# Mutating a minibinder against a bacterial DUF523 domain-containing protein

The target was a bacterial DUF523 domain-containing protein.

Target sequence: MNVLVSACLLGLSCRYDGQSKGHPLAGDLVARHTAIPVCPEIFGGLSTPRPPSERRCGGVFTREGTDVTAAYDRGAQEVLRLARLYGCTVAILKERSPACGSGKIYDGTFTKTLADGYGVAAELLEKNGVRVLGESQLEVFLQECREDSL

Starting binder sequence: MKKEIKRFEYKDKNGEPYTVTISLIYANPNVIIVDITIRDKNGELSKRIVVMLQVKEDEPEARVLAQLEKQLRLGGLRLEDLDIDVEDILKFNQ

Predicted starting complex, target first:
Amino acid sequence: MNVLVSACLLGLSCRYDGQSKGHPLAGDLVARHTAIPVCPEIFGGLSTPRPPSERRCGGVFTREGTDVTAAYDRGAQEVLRLARLYGCTVAILKERSPACGSGKIYDGTFTKTLADGYGVAAELLEKNGVRVLGESQLEVFLQECREDSL
Amino acid sequence: MKKEIKRFEYKDKNGEPYTVTISLIYANPNVIIVDITIRDKNGELSKRIVVMLQVKEDEPEARVLAQLEKQLRLGGLRLEDLDIDVEDILKFNQ
């Protein structure tokens, strides 16, 4: 199946700090599925590296207080466009990210404090029928696909 | 919008012919998304690899090529087996 995947999970250096955290199961994912790499922040026009951002009060702000909400919104719309173009029903996205997080995200205080919530792109995808999973759920997802095949 | 950039033939190590199509999916000043499809002699989809290339204004061509190679290898393909000209992709950076 075609699956949206946060690009950093595939080992691409697109995080705000320029690092990559390839997932150990990325090879298994790409062997069984077509990964559609996404990075909503870069899609929205932000650079790599860039100041860290957190979501608060319906907007996204850097630690210095710069409003980057419009970039996040543009990026989220492009991610949704790719989901529709490729018929994606599942997205495997980076946890805790202000763009990609599902269930828990940093709360906008820049104190490493988590709150319930979704990143901007993750929220848009869920509202539009795309199931968002975090990287911690990738192994279970791959097991579910094997059991359905057998 | 999906836009075809390039199409060429590729033969595997057994001499079997495939058609490779490279299409532009998305671009902005910092990123290019391309779709690489490989179809067998019957027109059936054999492989699809979608790559995200970071292409900031002054990104050296060698670094873009390295990104492409890394993603092809993850998908089980080698860059040297494909007739891909990164310059044809990079012109959409603007």

All structures and outcomes described here were predicted by computation, and none was measured in an experiment.

1. Gly75Ala, in the binder's first helix, was predicted to be neutral. Glycine only grazed target Val30, and the added methyl group made no firmer contact. The starting binder remained the parent sequence.

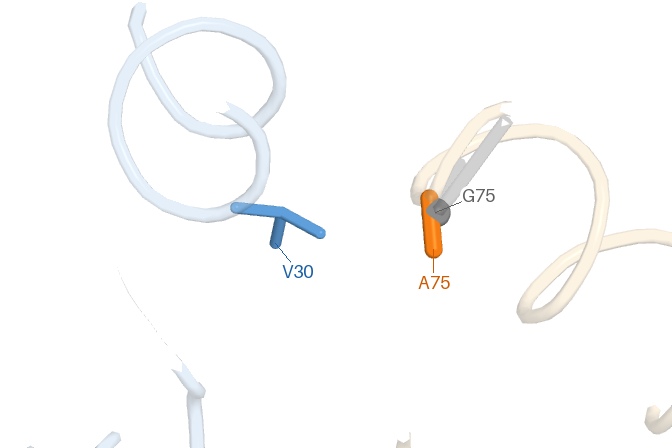
Gly75Ala beside target Val30, with the old side chain in gray, the new one in orange and the target in blue. Throughout, dashed lines are the polar contacts of just the one model drawn; the text counts only contacts that most of the models share.

2. Gly75Ser left predicted affinity about the same and was not kept. Serine also just brushed target Val30, which suggested that this peripheral position accepted small residues, polar or not.

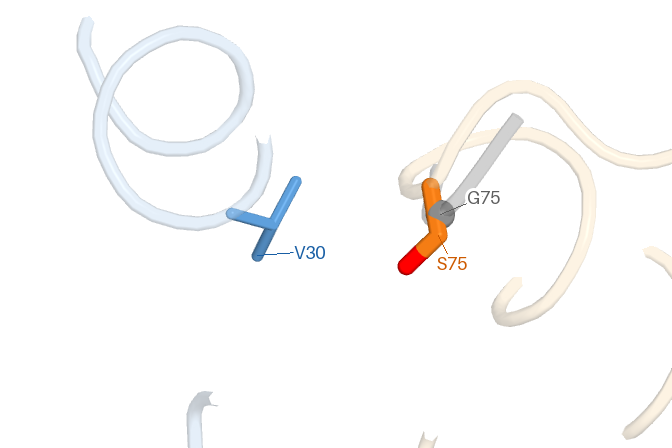
Gly75Ser beside target Val30.

3. Ile33Leu, in the binder's third strand, gave a better predicted binder. Isoleucine had rested against target Phe43, whereas leucine met target Leu82, and binder Lys70 stopped packing against target Gly11. Leucine has the same volume as isoleucine but branches one carbon farther from the backbone, so its shape may have suited this hydrophobic patch better. This design became the parent sequence.

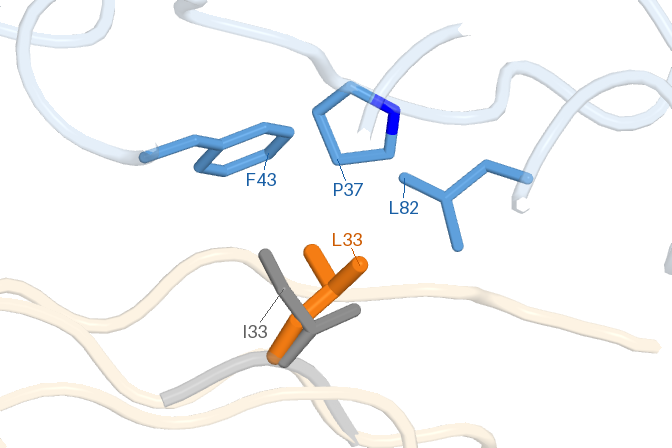
Ile33Leu with target Pro37, Phe43 and Leu82.

4. When Lys56Glu in a loop was combined with Gln71Phe and Leu74Glu in the first helix, predicted affinity fell sharply. Glu56 lost the hydrogen bond that lysine had donated to the backbone of target Thr48, while Phe71 kept the contact with target Leu12. Leu74 had covered target Leu10 and Val30, but glutamate scarcely reached Leu10. A charge beside that nonpolar surface was plausibly costly, although the three effects could not be separated. The parent sequence was retained.

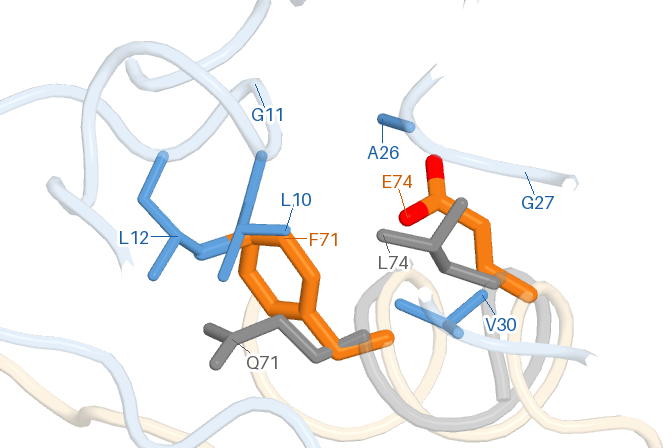
Leu74Glu and Gln71Phe with target Leu10, Leu12, Val30 and nearby residues.

5. Asp35Glu, in the third strand, was level with the parent sequence by the score and was not adopted. Both carboxylates accepted a hydrogen bond from target Tyr86, so the extra methylene appeared to be tolerated. New contacts elsewhere, including binder Leu33 against target Pro37, brought no evident advantage.

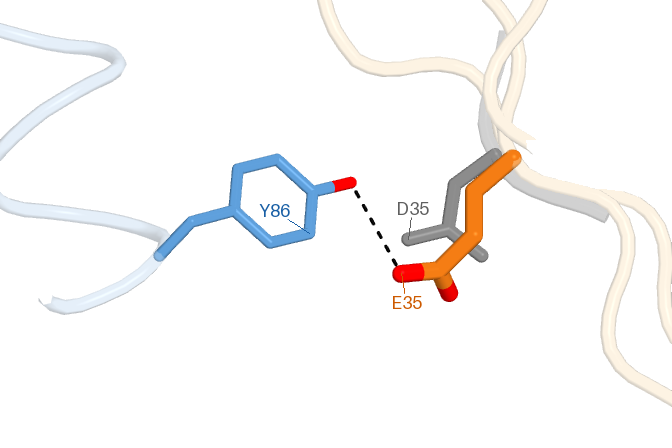
Asp35Glu beside target Tyr86.

6. The helix mutation Gln71Tyr was predicted to be deleterious and was discarded. Tyrosine preserved glutamine's contact with target Leu12 and also reached target Pro37. However, binder Arg48 parted from target Tyr86, and binder Met52 from target Cys14. Making room for the ring may have disturbed the fit elsewhere.

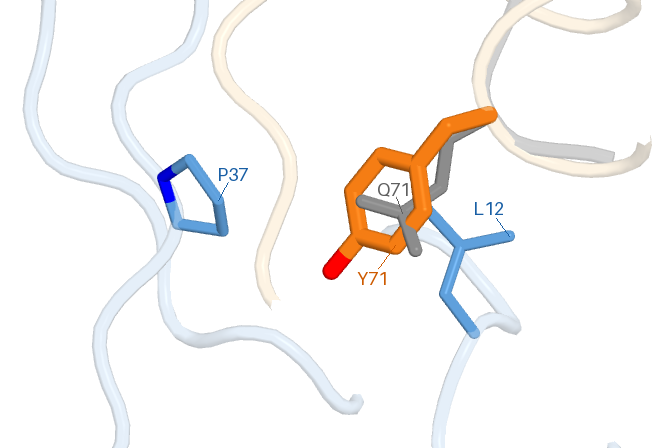
Gln71Tyr with target Leu12 and Pro37.

7. Ile25Trp, in the second strand, made little difference to predicted affinity. In the parent sequence, the backbone of Ile25 hydrogen-bonded to target Arg81; tryptophan instead lay along the target helix at Glu78, Leu82 and Leu85. The neighboring binder Tyr26 lost its hold on target Phe43, so gains and losses may have canceled. The mutation was not kept.

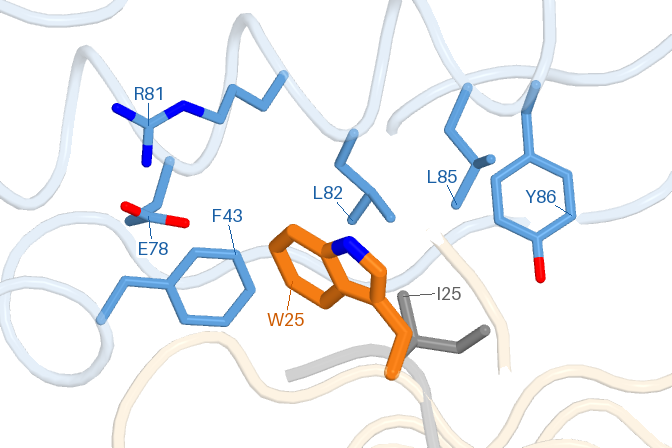
Ile25Trp with target Phe43, Glu78, Arg81, Leu82, Leu85 and Tyr86.

8. The loop mutation Asn30Trp produced a poorer predicted binder and was dropped. Asparagine had hydrogen-bonded to the backbone of target Gly45 and Leu46, whereas tryptophan simply leaned on Gly45. Binder Gln54 also lost its hydrogen bond to target Thr48. A small amide probably matched this stretch of target backbone better than a bulky indole did.

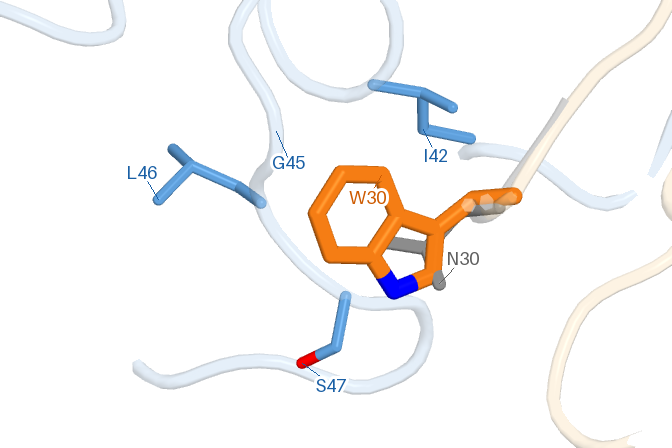
Asn30Trp with target Ile42, Gly45, Leu46 and Ser47.

9. Leu33Trp was far inferior by the score, and leucine stayed. Tryptophan still touched target Leu82, added contacts with target Pro37 and Phe43, and hydrogen-bonded to the Pro37 backbone. Yet on the adjacent binder strand, Ile25 lost its bond to target Arg81, Tyr26 its packing against Phe43, and Asn28 its bond to target Ile42. The ring was probably too large for this site, gaining its own contacts at its neighbors' expense.

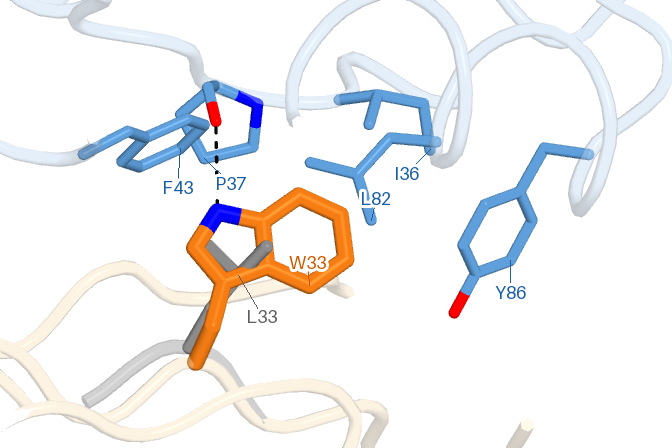
Leu33Trp with target Ile36, Pro37, Phe43, Leu82 and Tyr86.

10. Predicted affinity fell with Val31Phe, also in the third strand. Phenylalanine met the same target residues as valine, Ile42 and Phe43, but binder Asn28 no longer hydrogen-bonded to their backbone. The added bulk seemed to crowd this region without finding a new partner, and the parent sequence stood.

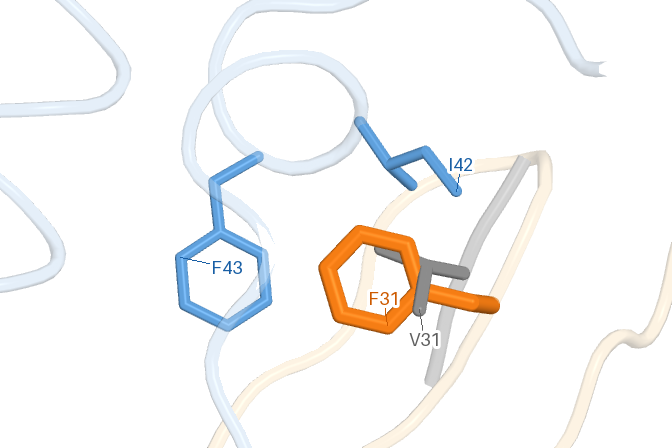
Val31Phe with target Ile42 and Phe43.

11. Together, Asn28Gln in the second strand, Arg48Trp in the fourth and Gln71Val in the first helix were predicted to be strongly deleterious. Gln28 kept the hydrogen bond to the backbone of target Phe43 but lost that to Ile42, and the shorter Val71 hardly reached target Leu12. Trp48 retained arginine's contacts with target Thr34 and Tyr86 and added target Asn2. Looser contacts at binder positions 28 and 71 may have contributed, but no mutation could be singled out, and none was kept.

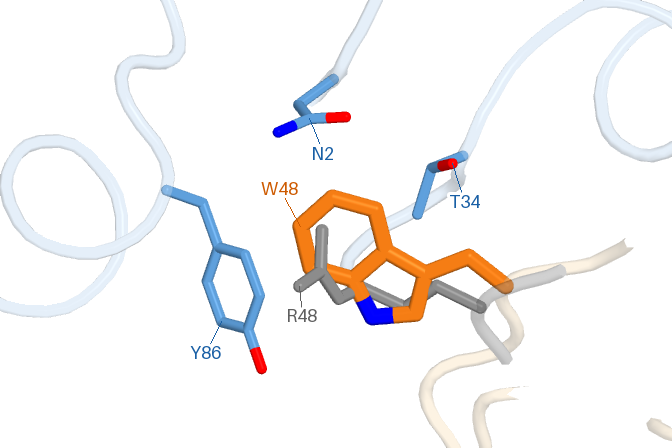
Arg48Trp with target Asn2, Thr34 and Tyr86.

12. A design with Tyr26Ile, Asn28Arg and Asp35Glu was comparable to the parent sequence by the score and did not replace it. Ile26, in the second strand, gave up tyrosine's hydrogen bond to the backbone of target Phe43, but stayed against target Phe43 and Glu78 and reached Leu82. Arg28 lost asparagine's hydrogen bonds and only skimmed Phe43, while Glu35 maintained the bond to target Tyr86. Added nonpolar contact may have offset the polar losses.

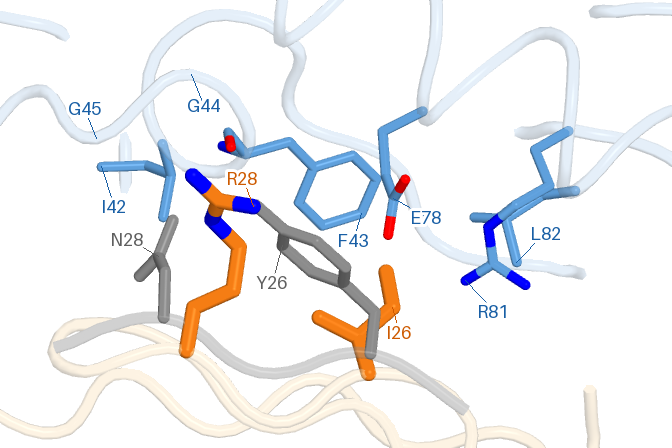
Tyr26Ile and Asn28Arg with target Ile42, Phe43, Glu78, Leu82 and nearby residues.

13. Met1Glu, at the binder's amino terminus, was predicted to be neutral and was left out. Both side chains made only glancing contact with target Arg81. Glutamate can pair with arginine, but this chain end was perhaps too mobile for a useful salt bridge.

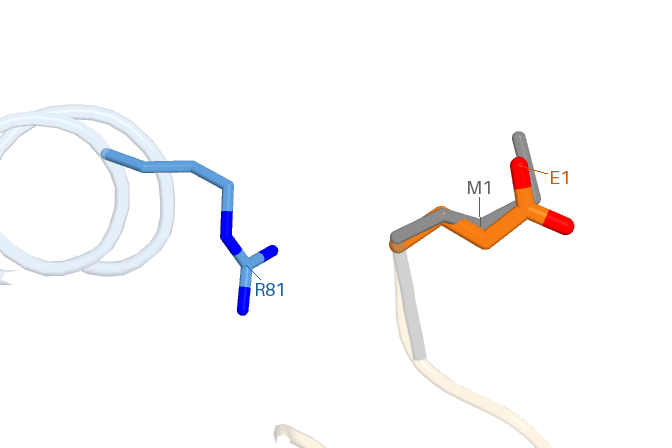
Met1Glu beside target Arg81.

14. Combining Tyr26Pro, Ile32Ser and Asp35Glu gave a poorer predicted binder, which was set aside. The binder shifted on the target, and Pro26 traded tyrosine's contacts with target Phe43 and Glu78 for a hydrogen bond from its own backbone to target Arg81. Binder position 32, in the third strand, had no consistent target partner before or after, and Glu35 still bonded to target Tyr86. Since Asp35Glu alone had been neutral, the other two mutations were likelier causes: proline interrupts hydrogen bonding between strands, and serine may have weakened the binder's own packing.

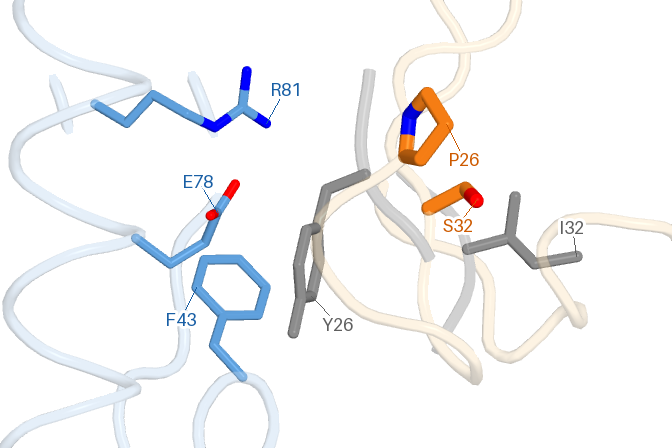
Tyr26Pro and Ile32Ser with target Phe43, Glu78 and Arg81.

15. Val50Thr, in the fourth strand, was inferior by the score and was not retained. Valine had sat against target Ile36, Pro37 and Tyr86; threonine kept Ile36 and Pro37 but lost Tyr86. Because the two side chains have almost the same shape, the likely cost lay in placing a hydroxyl group in largely nonpolar surroundings.

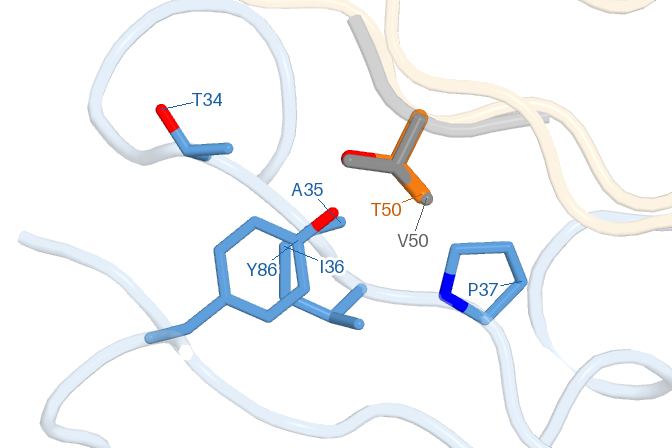
Val50Thr with target Thr34, Ala35, Ile36, Pro37 and Tyr86.

16. With Arg48Phe, Met52Asp and Leu74Pro, predicted affinity fell steeply. Met52, in the fourth strand, had nestled among target Ala7, Leu12, Cys14, Pro37, Cys39 and Phe43, whereas aspartate made only faint contact with target Ser13, Ile42 and Thr48. Pro74 lost leucine's contacts with target Leu10 and Val30, although Phe48 added target Ile36 and Pro37 to arginine's partners. A vacated hydrophobic pocket and a proline within a helix were both plausible causes, but neither was tested alone. The parent sequence was unchanged.

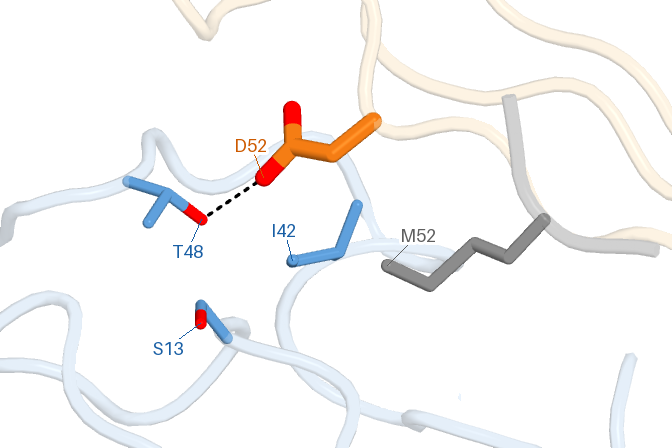
Met52Asp with target Ser13, Ile42 and Thr48, the old binder superimposed on the new pose.

17. Ser23Leu, Ala27Val and Asn28Arg, all in the second strand, were jointly predicted to be beneficial. Binder position 23 made no lasting target contact as either residue. Alanine at 27 had made none either, but valine settled against target Phe43 and Glu78. Arg28 lost the hydrogen bond to target Ile42, kept that to the Phe43 backbone, and stretched across target Phe43, Gly44 and Gly45. The backbone bond to target Arg81 passed from binder Ile25 to Tyr26, which released its bond to Phe43. Broader packing around Phe43 may explain the gain, though no mutation was isolated, and Arg28 had made little contact in design 12. All three were carried forward.

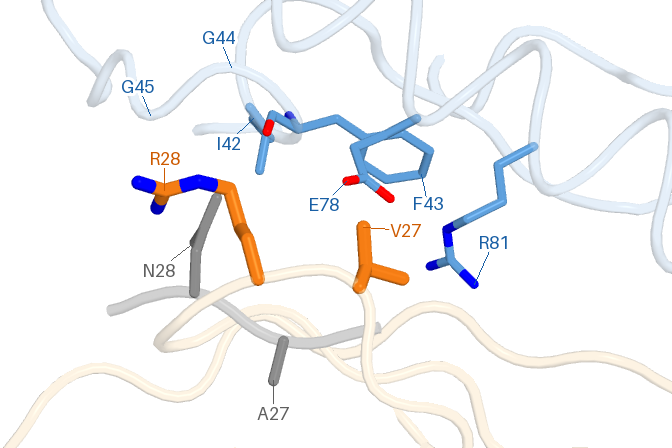
Asn28Arg and Ala27Val with target Ile42, Phe43, Gly44, Gly45, Glu78 and Arg81.

Design 17 was the best predicted binder overall, and its interface was modelled with confidence. It differed from the start by Ser23Leu, Ala27Val, Asn28Arg and Ile33Leu.

Final binder sequence: MKKEIKRFEYKDKNGEPYTVTILLIYVRPNVILVDITIRDKNGELSKRIVVMLQVKEDEPEARVLAQLEKQLRLGGLRLEDLDIDVEDILKFNQ

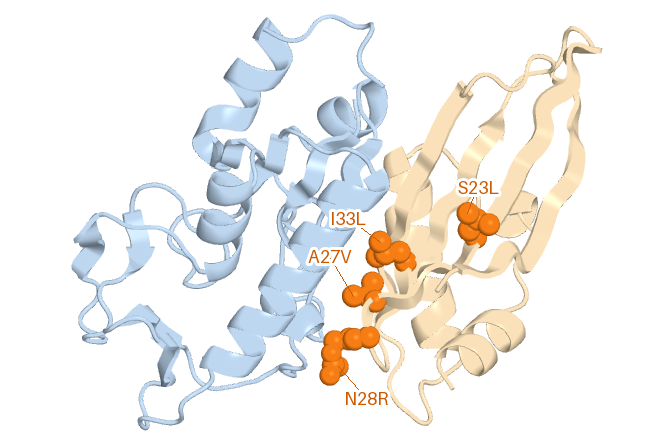
The final complex, with the target in pale blue, the binder in pale orange and the side chains that differ from the start as orange spheres.

Against this target, the predictions favored a sheet face of moderately sized hydrophobic side chains. Binder Met52 occupied the pocket around target Leu12, Pro37 and Phe43, and binder Val50 covered target Ile36, Pro37 and Tyr86. Binder Val27 and Val31 met target Phe43, while binder Leu33 and Ile25 lay against the target helix bearing Leu82, Leu85 and Tyr86. From the binder's helix, Leu74 covered target Leu10, Ala26 and Val30.

Around this core, the favored design used polar side chains: Arg28 along the target backbone from Phe43 to Gly45, a carboxylate at position 35 for target Tyr86, Arg48 against target Thr34 and Tyr86, and Lys70 and Gln71 at target Gly11 and Leu12. Binder positions 1, 25, 35 and 75 tolerated the substitutions tried without benefit.

The predictions disfavored aromatic bulk at binder positions 30, 31, 33 and 71, even where it added contacts, and a hydroxyl at position 50. Acidic residues at 52 or 74 and proline at 26 or 74 also appeared best avoided, although that evidence came only from combined mutations.